Q: The target is the excreted virulence factor EspC from Saccharopolyspora, and the starting design is a 65-residue minibinder.

Target: MAWQVGEAAAALGDRLRDPAVPHSVEEIEQVMRGFSLTVEGMAVGCGGVTEWLRAAGHVGPLSGHASVMSERLSHIGKELTRLADAIEKAQKRAS

Starting design: SLTVEMLLGMPEETLKRMAIEVLEEVESDHPASLGELARKIGLLAQAYGKKFVQEAEEEKASENE

Structure prediction before any mutation:
């Protein structure tokens, strides 16, 4: 189910915050790309909620809010990809 | 390598099992690759989002009958 995916993402975040476990820059870059994919999946899901609400007769503020959230999530996904790209570039410059 | 299209072709029970296995490895003592786990999480999230859209469309069609 979708909540197992959410639990896995949260657990991964908790693991990244553990000061006893070092992480390479490459690993952090790849995690950011995975989070981007995750957020984009959430955006798709919110788009589906928008359509479900409209089909149920909720064509006003409620479906509009769900649509706005879908757009914001998609934008955040793109920002996470840009962050991953920036991390990759920073590592290549330092090496 | 694993793709969203491959996941969409799988039964929902298989996707659930994969999500549980990813969670278990993230919580394990020595996960092999957090980057690969994050990628699998992302692919599963996209597959679930797309399946939700498909199920919502089917429910709408059923209500219109």

How does the binder sit?

A: Its second helix lies along target residues E7, A8, A11 and L12, and the loop that follows offers backbone hydrogen bonds to target R15. Its third helix runs past target E27, V31, T38, V44 and V49, and also reaches the target's N-terminus. All structures and binding effects here are computed by a model, not measured. Each round edits the baseline, meaning the best design so far.

Q: What does E63->P do in the first round?

A: It is predicted to be harmless. Neither glutamate nor proline keeps a contact with the target here. Proline usually disrupts a helix, but so near the binder's C-terminus there is probably little to disturb. The starting design remains the baseline.

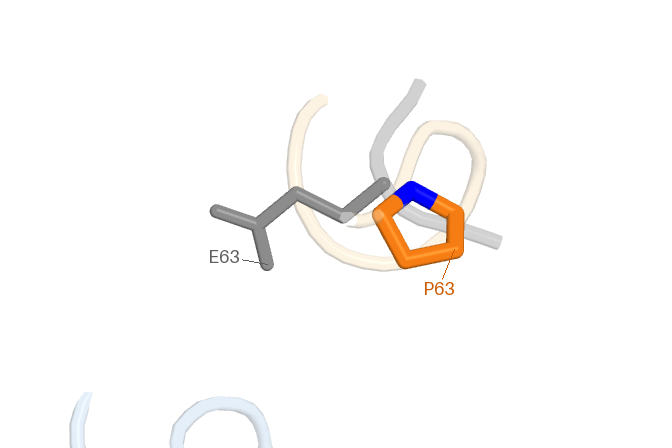
E63->P is shown with the old side chain gray and the new one orange; target residues, blue in close-ups, are too distant to appear. These views use one predicted model apiece and draw its polar contacts as dashes; a bond that most other predictions lack is treated as absent in the text.

Q: And V26->Y, in the second helix?

A: Predicted affinity is lower, so valine stays. Binder V26 rests against target A11 and L12 while its backbone hydrogen-bonds to target R15. The tyrosine variant cannot be placed reliably, so it is only an inference that the ring is too large for this spot.

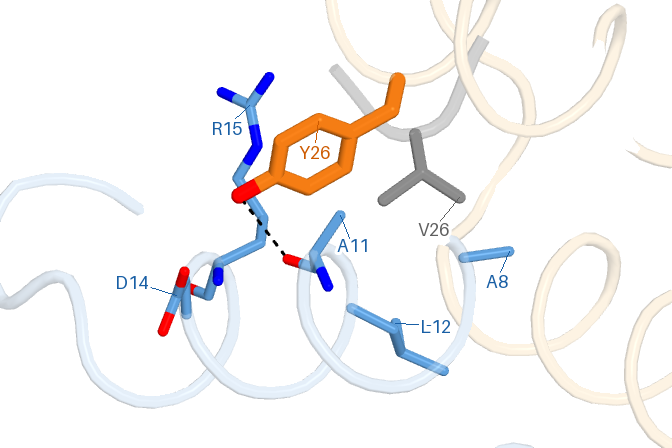
V26->Y is shown with target A8, A11, L12, D14 and R15.

Q: How does F52->I fare?

A: It scores level with the baseline and is not kept. Binder F52 covers target G48 and V49, whereas isoleucine meets G45 and G48. Elsewhere, binder I41 picks up target T38 and binder A56 picks up target E51. Glycines leave a helix surface open, and either hydrophobic side chain seems able to cover it.

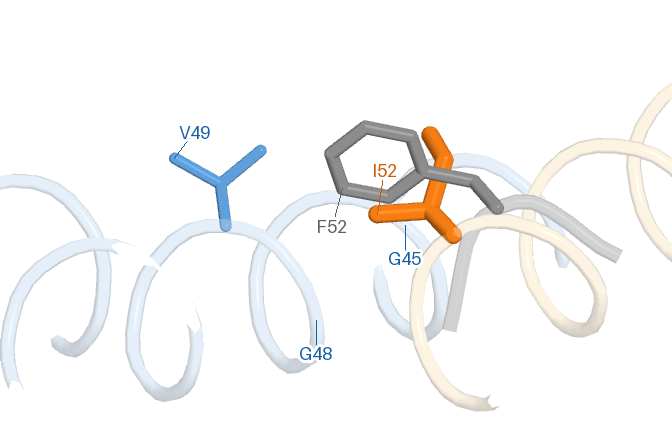
F52->I is shown with target G45, G48 and V49.

Q: What about G42->L?

A: The predicted effect is negative, and glycine stays. Binder G42 makes a backbone hydrogen bond to target T38, suggesting that the helices come very close here. Leucine could push them apart, though the variant has no dependable modelled arrangement to confirm that.

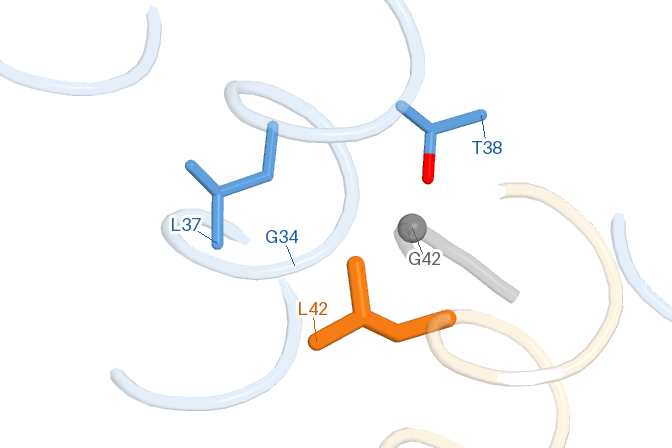
G42->L is shown with target G34, L37 and T38.

Q: What happens with S33->R, in the loop?

A: Predicted affinity is about the same, so the baseline stands. Serine only grazes target E27, and so does arginine. An opposite charge nearby makes a salt bridge possible in principle, but none appears.

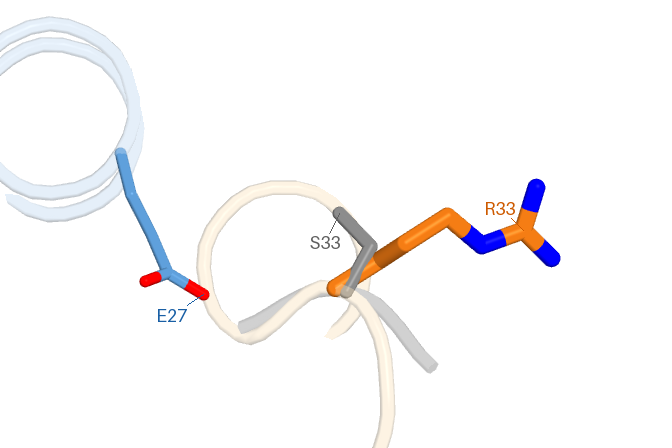
S33->R is shown beside target E27.

Q: And L23->Y?

A: The edit is predicted to be neutral and is set aside. Binder L23 lies against target E7 and A8, and tyrosine keeps both while extending to A11. There appears to be room for a ring, but the wider coverage brings no computed benefit.

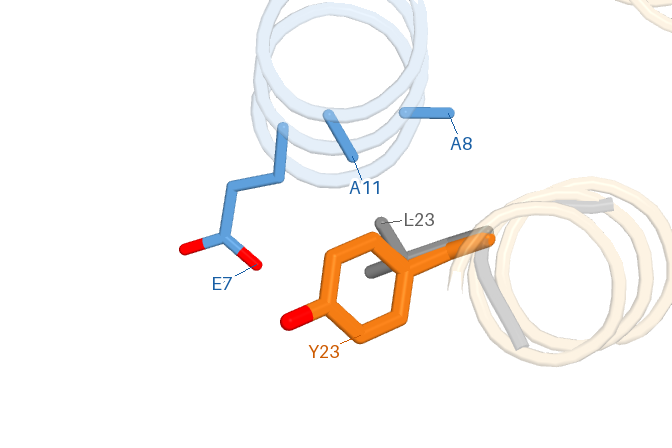
L23->Y is shown with target E7, A8 and A11.

Q: What does F52->V do?

A: Expected affinity hardly moves, and F52 stays. Valine holds the contact with target G48 and gives up V49. Together with the isoleucine result, this suggests that binder position 52 does not need an aromatic ring.

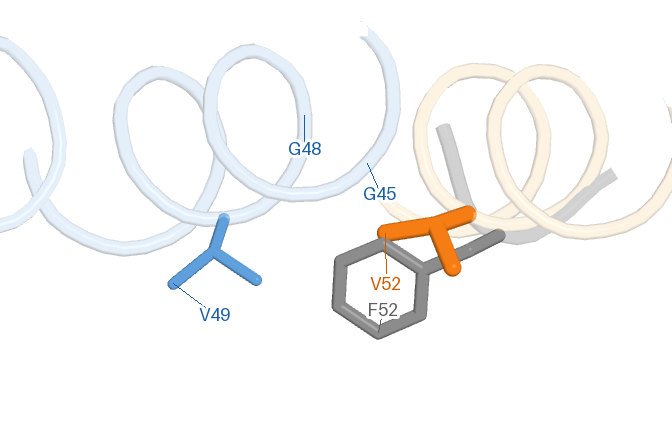
F52->V is shown with target G45, G48 and V49.

Q: How about reversing a charge with E27->K?

A: It is predicted to be harmless, leaving the baseline as it is. Binder E27 only brushes target A11 and R15, while lysine settles against A11. The glutamate has no salt bridge to target R15 to lose, which may be why the reversal matters so little.

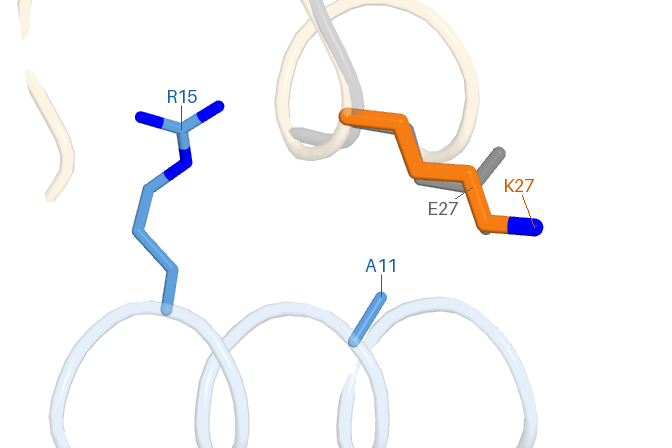
E27->K is shown with target A11 and R15.

Q: What comes of S28->D together with L44->W?

A: The pair is expected to reduce affinity, and neither edit is carried forward. Binder S28 hydrogen-bonds through its backbone to target R15, and binder L44 lightly touches target V5. The variant's placement is uncertain. Aspartate might reshape the loop, or tryptophan might crowd the target's first helix, but this round cannot separate the two.

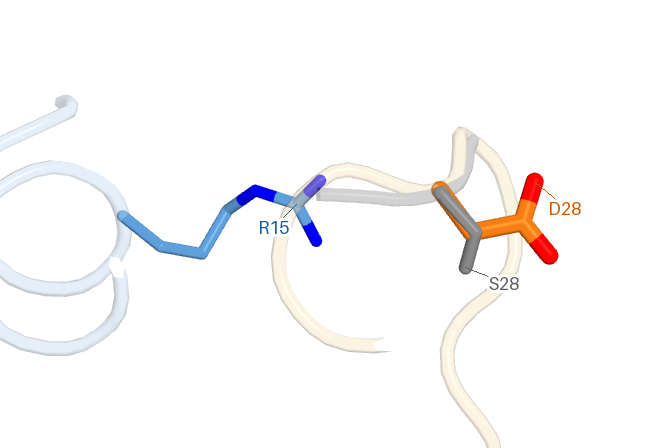
S28->D is shown beside target R15.

Q: And L23->K with E57->R?

A: Predicted affinity is higher, and both edits enter the baseline. Binder E57 has no lasting target contact, whereas R57 forms a salt bridge with target E51. Binder K23 keeps leucine's contacts with target E7 and A8, plausibly through its long hydrocarbon stem, and binder V26 gains packing against target R15. Both edits bring positive charge near a target glutamate. The salt bridge is an attractive explanation, but neither edit is assessed alone.

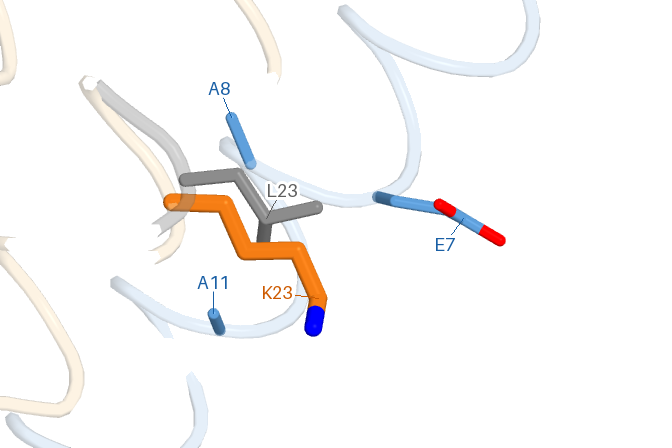
L23->K is shown with target E7, A8 and A11.

Q: What does A19->L do on that baseline?

A: It scores about the same and is not adopted. Binder A19 sits against target Q4 and V5, and leucine also reaches M1. Binder A45 gains target V5, but binder I20, V26 and L34 lose their packing against target Q4, R15 and L12, respectively. The larger side chain seems to trade some contacts for others.

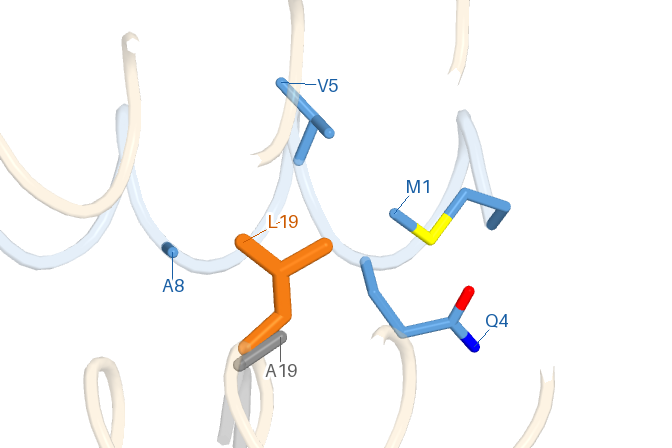
A19->L is shown with target M1, Q4, V5 and A8.

Q: What about Y48->A?

A: Predicted affinity is far higher, and this becomes the baseline. Binder Y48 lies against target M1, A2 and V5, while alanine scarcely reaches M1. With the ring gone, binder L15 and K16 pack against target M1, and binder E12 swaps its packing there for a hydrogen bond to the M1 backbone. Binder V26 loses its packing against target R15.

A likely reading is that tyrosine keeps the target's N-terminus from settling against the binder's second helix. A residue can touch the target extensively and still stand in the way of a better fit.

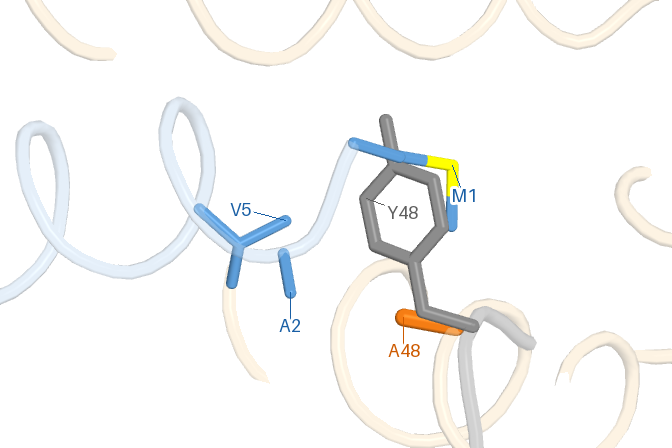
Y48->A is shown with target M1, A2 and V5.

Q: How do Q46->N and K60->D fare together?

A: They score below the baseline and are dropped. Like glutamine, binder N46 hydrogen-bonds to the backbone of target L37 and touches G41. Binder K60 rests on target A55, which aspartate hardly reaches. Elsewhere, binder L43 gains target L37, and binder E12 loses its hydrogen bond to target M1. Shorter reach, or added negative charge in the region of target E51, could be responsible, but neither edit can be singled out.

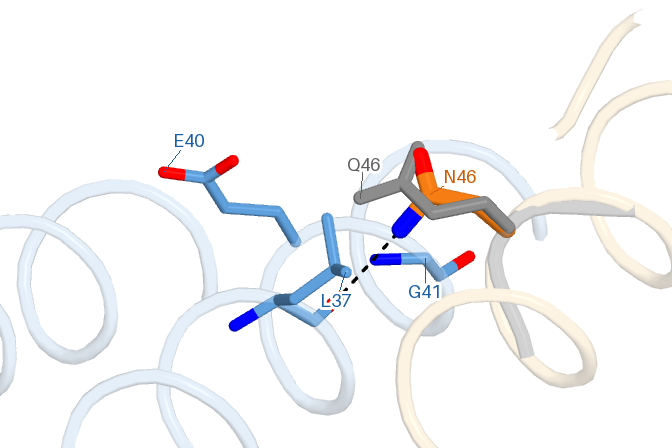
Q46->N is shown with target L37, E40 and G41.

Q: And I41->V?

A: The predicted effect is neutral, so I41 stays. Both side chains contact target A8, A9 and L12, and binder E12 regains packing against target M1. Valine is also branched and hydrophobic, and apparently covers this patch adequately with one carbon fewer.

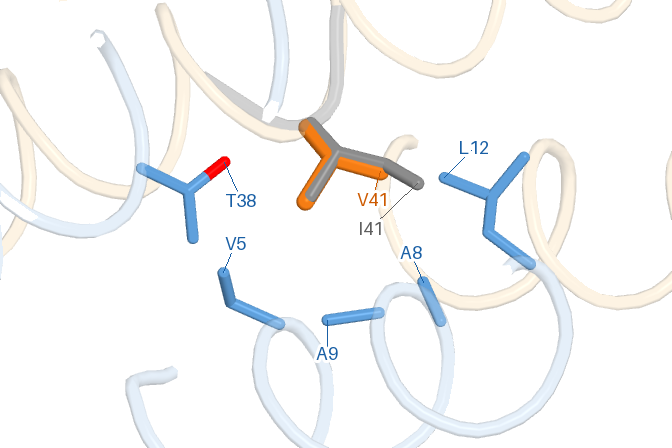
I41->V is shown with target V5, A8, A9, L12 and T38.

Q: What happens with A56->V?

A: It is expected to enhance affinity and joins the baseline. Binder A56 touches target W52, while valine spans both W52 and E51. Binder Q46 also gains packing against target L37, and binder K60 loses target A55. Valine's extra methyl groups probably bury more of the tryptophan ring and the glutamate's stem.

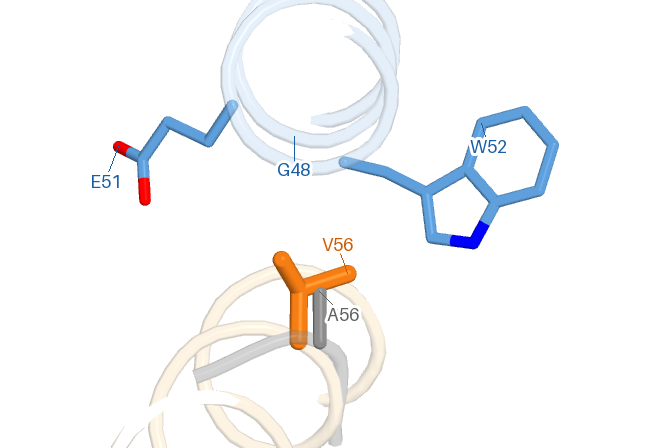
A56->V is shown with target G48, E51 and W52.

Q: How about V26->I?

A: Predicted affinity is essentially unchanged, and V26 is retained. Isoleucine preserves the contacts with target A11 and L12 and the backbone hydrogen bond to R15, and adds packing against that arginine. The site seems to accept a slightly larger aliphatic group, in contrast to tyrosine.

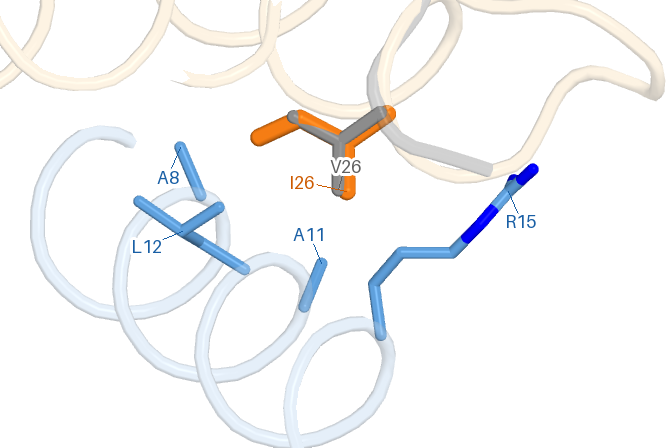
V26->I is shown with target A8, A11, L12 and R15.

Q: What does A19->L do now that the baseline carries A48 and V56?

A: Again it is predicted to be harmless and is not kept. Leucine contacts target Q4 and V5, just as alanine does. Binder A45 gains target V5, while binder I20 loses target Q4 and binder I41 loses target L12. In both backgrounds, extra bulk here appears only to redistribute the packing.

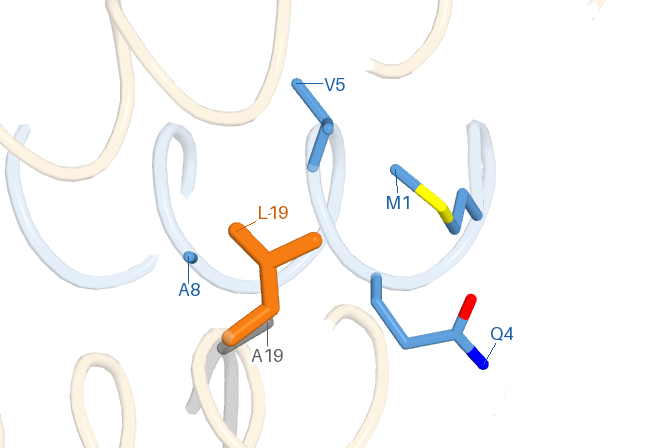
A19->L is shown among target M1, Q4, V5 and A8.

Q: Which design comes out best overall?

A: The one carrying L23->K, Y48->A, A56->V and E57->R. Its predicted affinity is far higher than the starting design's, and its interface is modelled with confidence.

Final design: SLTVEMLLGMPEETLKRMAIEVKEEVESDHPASLGELARKIGLLAQAAGKKFVQEVREEKASENE

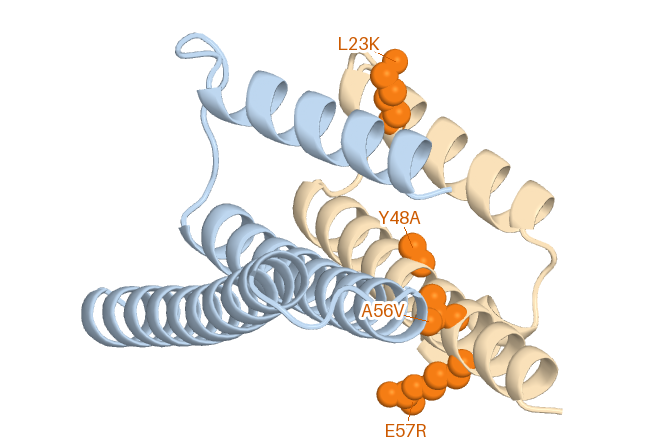
The whole final complex is shown with the target pale blue, the binder pale orange and the side chains that differ from the start as orange spheres.

Q: So what does this target want from a binder?

A: The predictions favor compact hydrophobic side chains along its helices. Binder A19, V26 and I41 cover the target's stretch from Q4 to L12, while binder L34, A38, A45, F52 and V53 follow the stretch from E27 to V49. Positions 19, 26, 41 and 52 tolerate the aliphatic alternatives tried, without gain. Polar anchoring comes from the binder backbone at 26, 28 and 29 to target R15, from binder G42 to target T38, and from binder Q46 to the backbone of target L37.

The clearest predicted preference is for a small side chain at binder position 48, with binder E12, L15 and K16 gathered around target M1. Valine at 56 is favored against target E51 and W52, as is the pairing of binder K23 and R57 near target E7 and E51.

In the binder, the predictions argue against tyrosine at 26 or 48, leucine at 42, and the combinations of D28 with W44 and N46 with D60. They favor a close fit over bulk, since an added contact often leaves expected affinity where it is.